# Mutating a minibinder against a HicB family antitoxin

The starting design is an 80-residue minibinder whose target is a HicB family antitoxin from a type II toxin-antitoxin system, or possibly one domain of it.

Target sequence: MRFKVVLEKEEDGGYSVHVPALPGCHTQGDNREEALMNAKEAIECYLEGLEKDKKSLESLPKIDIVTVAV

Starting design: GKRKEKAIKKIANRILSLKLSRNKRSGIIRLQVIYLKEGGKEEAYDPDVDYMFFPFKSLKKAESFVKEFLPNRKVEYELN

Here is the predicted structure of the unmutated complex.
Amino acid sequence: MRFKVVLEKEEDGGYSVHVPALPGCHTQGDNREEALMNAKEAIECYLEGLEKDKKSLESLPKIDIVTVAV
Amino acid sequence: GKRKEKAIKKIANRILSLKLSRNKRSGIIRLQVIYLKEGGKEEAYDPDVDYMFFPFKSLKKAESFVKEFLPNRKVEYELN
Repeated sequence: MRFKVVLEKEEDGGYSVHVPALPGCHTQGDNREEALMNAKEAIECYLEGLEKDKKSLESLPKIDIVTVAV
Repeated sequence: GKRKEKAIKKIANRILSLKLSRNKRSGIIRLQVIYLKEGGKEEAYDPDVDYMFFPFKSLKKAESFVKEFLPNRKVEYELN
């Protein structure tokens, strides 16, 4: 299962992370590699929470991420 | 490091609860911080919340972080 993640680079060189398909799922990292590893842990923890609450991914909002030329 | 502290400071006034869990596959400890979205109300029947996840290599490191930056808060443990 694959999730798109959003990395927001911060002025101090680190990253804030959120996961569009998983509303409210946030983490961070000091560099890109760490941010991606932490995103994986955050996603796994979030999905465990859904399972424990007897919720499915289908109960979450559907999202689409697209490119628009300007 | 400083990034975890910075992230906590941004949401500190809106934190509702803390949970520590272990990823059975990786062994990584995760601090899950449940907090109100900006403008959310704690008294609401179904409060609008977000989740900030902080990974740690060990339970000792996670507990030290909580003691230092999130003192006097109840922590729920799900380590199995």

The binder's third strand pairs with the target's backbone at Gly24 and His26, setting binder Phe53 against target Cys25, Ala42, Cys45 and Tyr46. From the binder's first helix, Arg3 and Lys6 reach acidic target residues, including Glu10 and Asp12. Binder Asn23, Arg25 and Arg30 face a target helix bearing Glu41, Glu44 and Glu48.

All structures and binding outcomes here are computed predictions, not measurements. Each trial mutates the working design, the best binder so far, and is compared with it.

## Trial 1: N23H

Binder Asn23, on the first strand, hydrogen-bonds to target Glu41 and Glu44. Replacing it with histidine is predicted to diminish binding sharply. The binder can no longer be placed reliably, and the mutation is dropped. A bulkier ring may be unable to reproduce the small amide's hydrogen bonds.

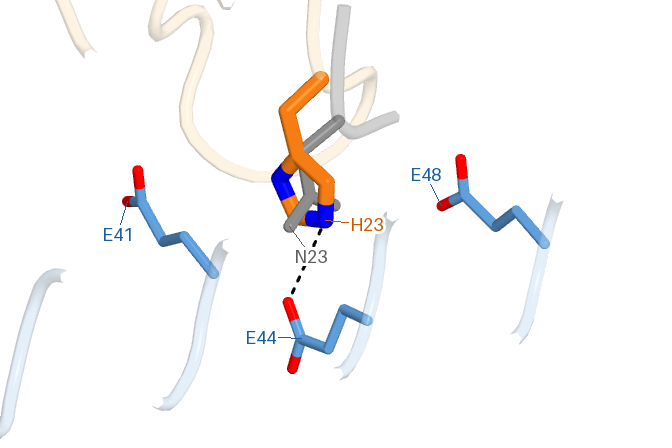
N23H near target Glu41, Glu44 and Glu48, with the old side chain gray, the new one orange and target residues blue. Throughout, dashed lines are the polar contacts of just the one model drawn; some don't hold up in repeat predictions, and the text doesn't count them.

## Trial 2: R3T, N23D, R25L

Binder Arg3 forms salt bridges with target Glu10, Asp12 and Asp30, while Asn23 and the loop residue Arg25 both engage target Glu44. Predicted binding is greatly reduced, with no dependable binding arrangement. Aspartate at 23 would face like charges, a plausible cause, but the mutations cannot be separated. None is kept.

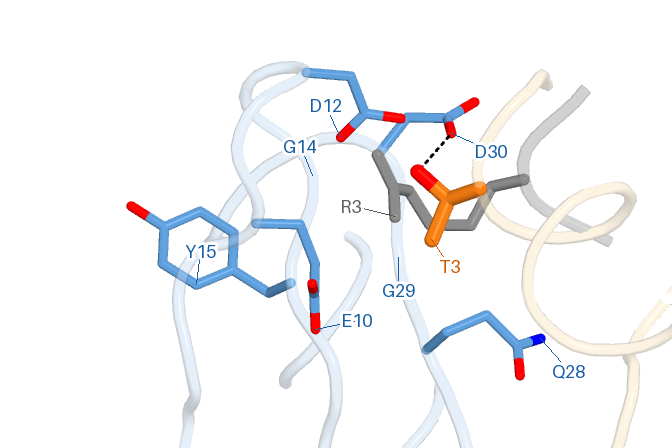
R3T amid target Glu10, Asp12, Gln28 and Asp30.

## Trial 3: K6Q, D50Y, F53K

Binder Lys6 pairs with target Glu10 and Asp12, Asp50 rests against target Gly24 and His26, and Phe53 covers the patch around target Ala42. The set is predicted to be highly deleterious and is discarded. The modelled complex is too uncertain to read, though a charged lysine on that largely nonpolar patch is one suspect.

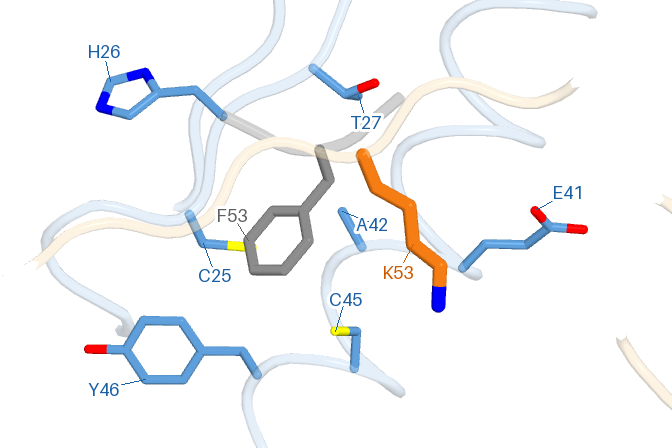
F53K beside target Cys25, Ala42, Cys45 and Tyr46.

## Trial 4: R3Y

Besides its salt bridges, binder Arg3 lies against target Gly14, Gln28 and Gly29. Tyrosine here is predicted to be neutral and is not adopted. It lies along target Gln28, Gly29 and Asp30, with a backbone hydrogen bond to the last, and binder Ala7 settles against Gln28. Packing apparently can stand in for charge here.

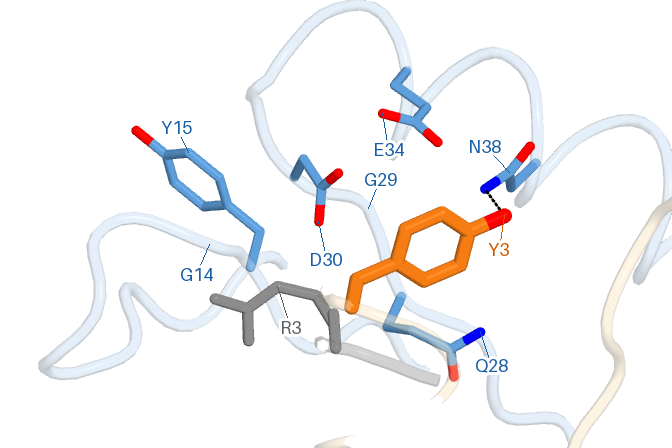
R3Y near target Gln28, Gly29 and Asp30.

## Trial 5: R25Q, R30H, Y51L, E78D

Binder Arg25 pairs with target Glu44, Arg30 with target Glu41 and Glu48, and Glu78 with target Lys52. Binder Tyr51, in the paired strand, touches target Gly24 and Tyr46. Predicted binding is essentially unchanged, so the working design stays.

Binder Gln25 still touches target Glu44, His30 hydrogen-bonds to target Glu41, Leu51 preserves the strand pairing, and Asp78 keeps its salt bridge. These arginines' charges seem dispensable, at least in this combination.

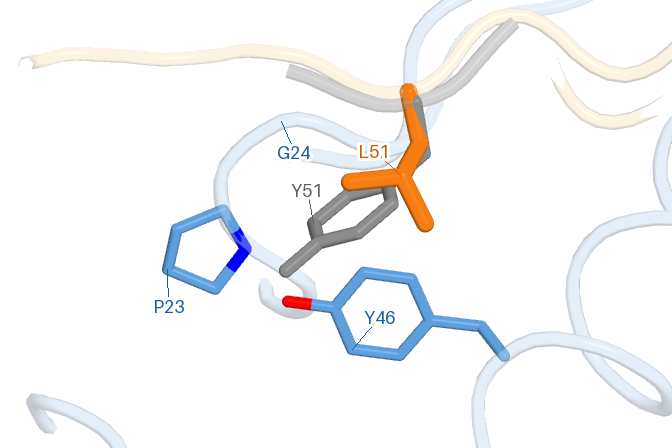
Y51L beside target Pro23, Gly24 and Tyr46.

## Trial 6: I28A, F53P, E78L

Binder Ile28 leans on target Glu41, Phe53 bonds through its backbone to target His26 and Thr27, and Glu78 pairs with target Lys52. These mutations are predicted to be very harmful, leave the binder's position unresolved, and are dropped. Proline lacks a backbone NH and may break the strand pairing, although the other changes could contribute.

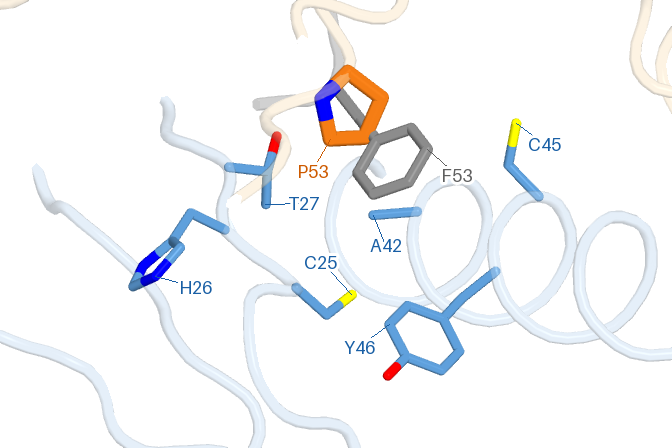
F53P near target Cys25, His26, Thr27 and Ala42.

## Trial 7: N23H, R30D, Y51T

Binder Asn23 and Arg30 both engage target Glu41, while Tyr51 touches target Tyr46. The combination is predicted to diminish binding greatly and is set aside.

Binder His23 touches target Glu41 and Glu44 without hydrogen-bonding, Asp30 brings a negative charge near that same Glu41, and Thr51 retains only its backbone bonds. N23H was already unfavorable alone, and repulsion may add to the cost.

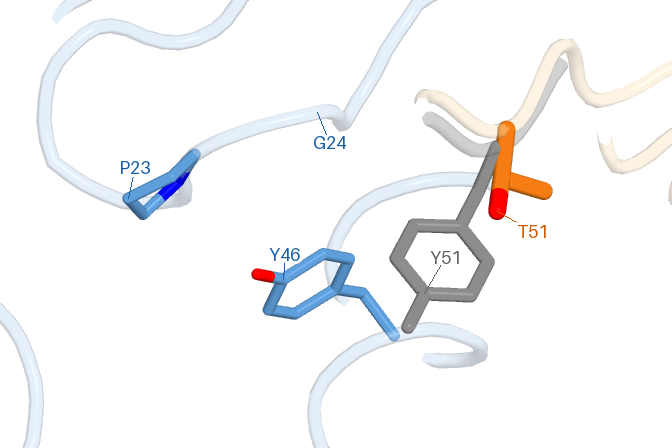
Y51T beside target Pro23, Gly24 and Tyr46.

## Trial 8: A7V

Binder Ala7, in the first helix, only grazes target Gln28. Valine is predicted to boost binding, and A7V enters the working design.

The larger side chain sits against Gln28, probably filling space that alanine left open. The gain comes even though binder Arg3 loses its hydrogen bond to target Gly29 and its salt bridge with target Asp30.

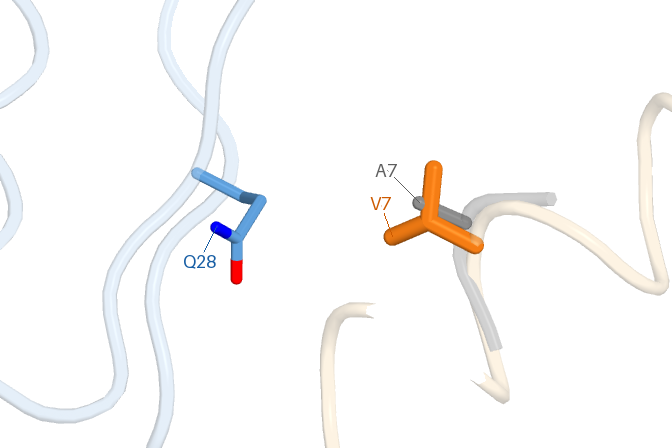
A7V next to target Gln28.

## Trial 9: N23L, D50N, E78D

Binder Asn23 hydrogen-bonds to target Glu41 and Glu44, Asp50 now does so to target His26, and Glu78 pairs with target Lys52. Predicted binding is much reduced, no trustworthy complex emerges, and nothing is retained. E78D was tolerated in trial 5, so suspicion falls on D50N or on leucine's inability to hydrogen-bond through its side chain.

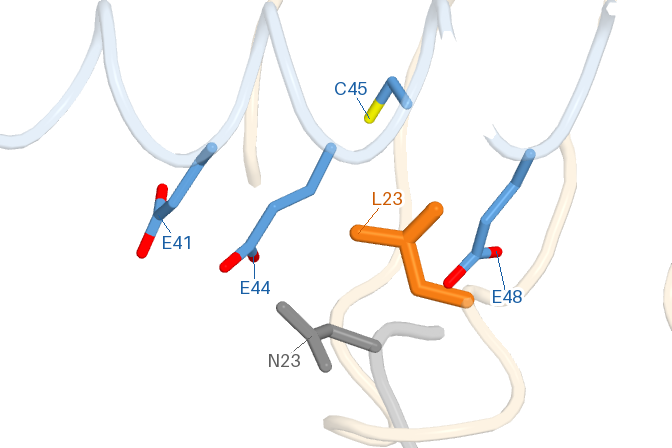
N23L facing target Glu41, Glu44, Cys45 and Glu48.

## Trial 10: K2R, K4T, I28M, Q32F

Binder Lys2 has no persistent contact, Lys4 and Gln32 brush target Gln28 and Cys45 respectively, and Ile28 rests on target Glu41. The group is predicted to be strongly deleterious and is left behind.

Binder Met28 hardly reaches target Glu41, the other new residues make little or no contact, and binder Phe53 loses target Cys25 and Tyr46. The interface may have loosened, but the contacts do not reveal which mutation is responsible.

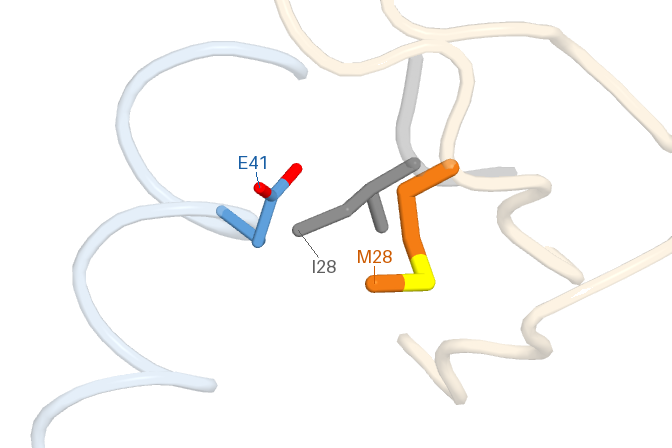
I28M beside target Glu41.

## Trial 11: I28L, Q32H, E78R

On the binder's second strand, Ile28 meets target Glu41 and Gln32 skims target Cys45; on its fourth, Glu78 pairs with target Lys52. This set is predicted to be harmless but offers no advantage, and is not kept.

Binder Leu28 maintains the packing, His32 rests on target Cys45, and Arg78 loses contact. Backbone bonds appear between the binder's first helix and target Gln28 and Asp30. Either the lost salt bridge matters little or the new contacts offset it.

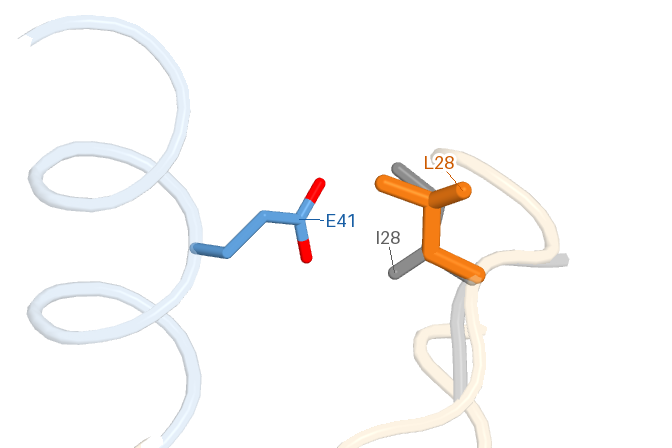
I28L beside target Glu41.

## Trial 12: R25S

Binder Arg25 reaches from a loop to form a salt bridge with target Glu44. With serine, predicted binding is about the same, and the working design keeps arginine. Ser25 makes no lasting contact, suggesting that this bridge contributes little.

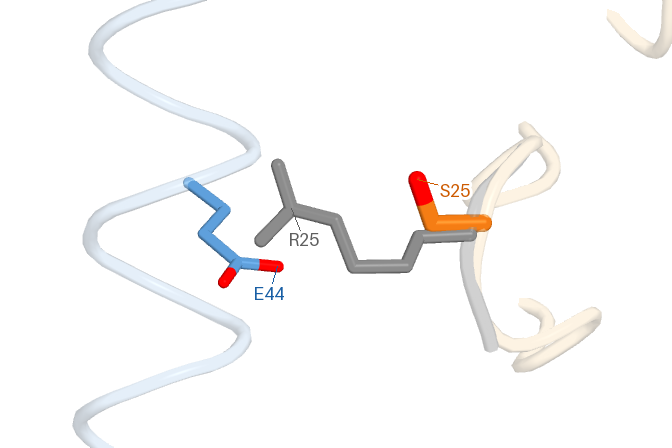
R25S near target Glu44.

## Trial 13: K2E, Y51L, M52K

Binder Lys2 makes no regular contact, Tyr51 touches target Gly24 and Tyr46, and Met52 lies over target His26 and Thr27. The trio is predicted to be markedly harmful and is rejected.

Binder Glu2 stays free, Leu51 keeps the strand pairing but loses its packing, and Lys52 touches what methionine did. The contacts do not explain so large a loss. Since Y51L was tolerated in trial 5, the charge changes are likelier causes.

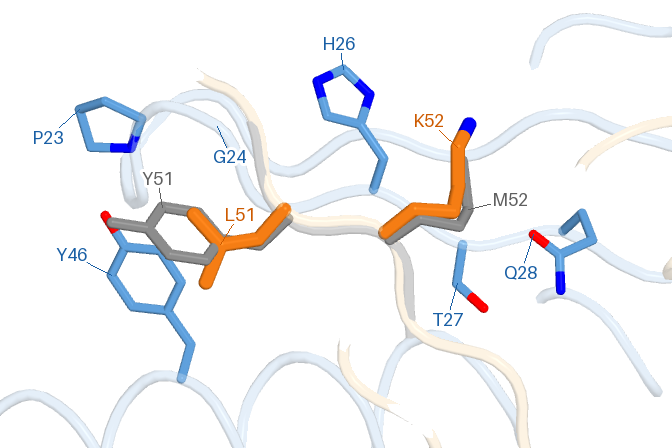
Y51L and M52K near target Gly24, His26, Thr27 and Tyr46.

## Trial 14: K6Y, N23L, E78Q

Binder Lys6 and Glu78 form salt bridges with target Asp12 and Lys52 respectively, and Asn23 bonds to target Glu41 and Glu44. The mutations are predicted to diminish binding severely and are discarded. No reliable placement is found. Losing Asn23 again coincides with a large drop, though both salt bridges are removed too.

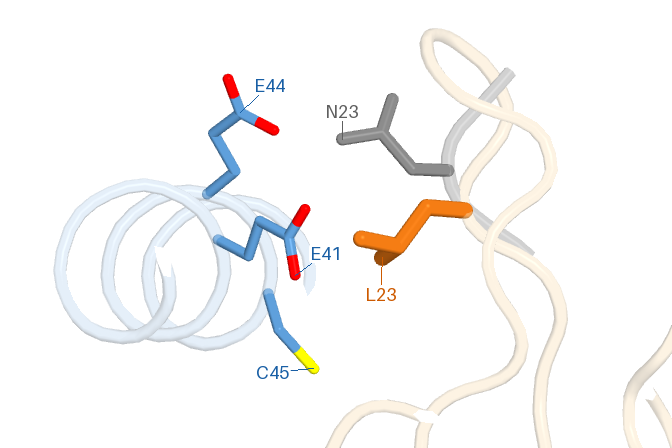
N23L facing target Glu41, Glu44 and Cys45.

## Trial 15: R3H, S26H, F53T

Binder Arg3 pairs with target Asp12, the loop residue Ser26 hydrogen-bonds to target Glu41, and Phe53 spans the patch around target Ala42. Together the mutations are predicted to be beneficial, and all join the working design.

Binder His3 keeps arginine's packing and hydrogen-bonds to target Asp12, while binder residues 2 to 4 gain backbone bonds to target Asp30 or Gln28. Binder His26 scarcely reaches target Glu44. Binder Thr53 preserves the strand pairing, but its packing shrinks to target Ala42. A better-seated first helix may outweigh that loss, though no mutation can be credited individually.

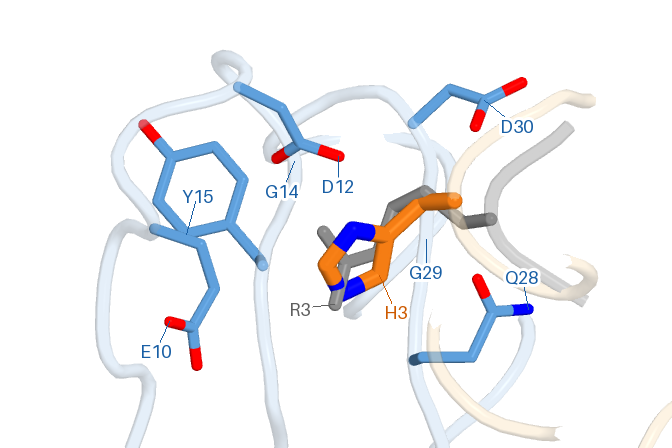
R3H amid target Glu10, Asp12, Gly14, Gln28 and Asp30.

## Trial 16: G1S, H3M, Y51L, T53F

Binder Gly1 brushes target Asp30, His3 bonds to target Asp12 and Asp30, Tyr51 touches target Gly24 and Tyr46, and Thr53 meets target Ala42. Predicted binding is improved, and the set is carried forward.

Binder Ser1 hydrogen-bonds to target Asp30, and Met3 extends its packing to target Gly29. Binder Leu51 touches target Tyr46, while the restored Phe53 regains target Cys25, Cys45 and Tyr46. Fuller packing at both sites probably helps, but the individual contributions are unknown.

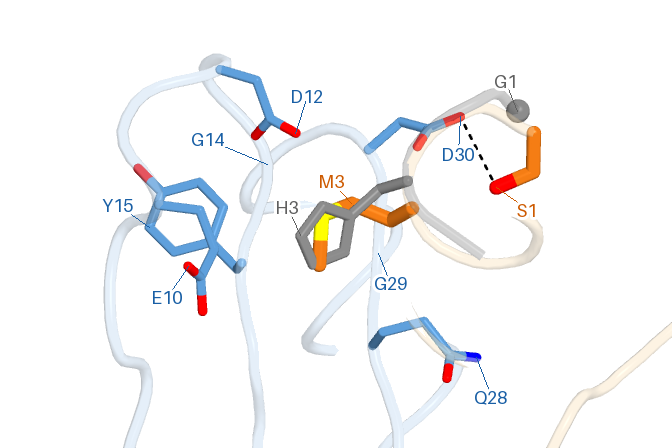
H3M and G1S near target Glu10, Gly14, Gln28, Gly29 and Asp30.

## The resulting design

The best design overall carries G1S, R3M, A7V, S26H and Y51L. Its predicted binding is greatly improved over the start, and its interface is confidently modelled.

Final design: SKMKEKVIKKIANRILSLKLSRNKRHGIIRLQVIYLKEGGKEEAYDPDVDLMFFPFKSLKKAESFVKEFLPNRKVEYELN

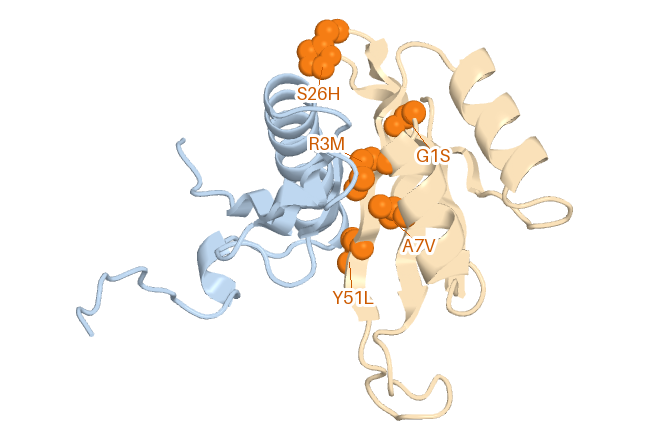
The final complex, with the target pale blue, the binder pale orange and side chains that differ from the start as orange spheres.

## What the predictions favor

The modelled interface centers on binder residues 50 to 55, running along target Gly24 to Gln28. Phenylalanine at binder position 53 covers the nonpolar patch well, although threonine is tolerated; lysine and proline appear only in designs with much weaker predicted binding. Position 51 accepts tyrosine or leucine, and the favored designs all keep Asp50 and Met52.

Against the target's acidic helix, the predictions favor a small, hydrogen-bonding asparagine at binder position 23, where every replacement accompanies a large loss. Isoleucine or leucine suits position 28. Position 30 accepts arginine or histidine, while acidic residues at 23 or 30 look best avoided. The salt bridges from binder positions 25 and 78 appear less important.

In the binder's first helix, the predictions favor close packing: valine at 7 against target Gln28, and a sizable side chain at 3, such as methionine or histidine, that need not be charged. Binder Lys6 remains paired with target Glu10 and Asp12, though its contribution is never tested alone.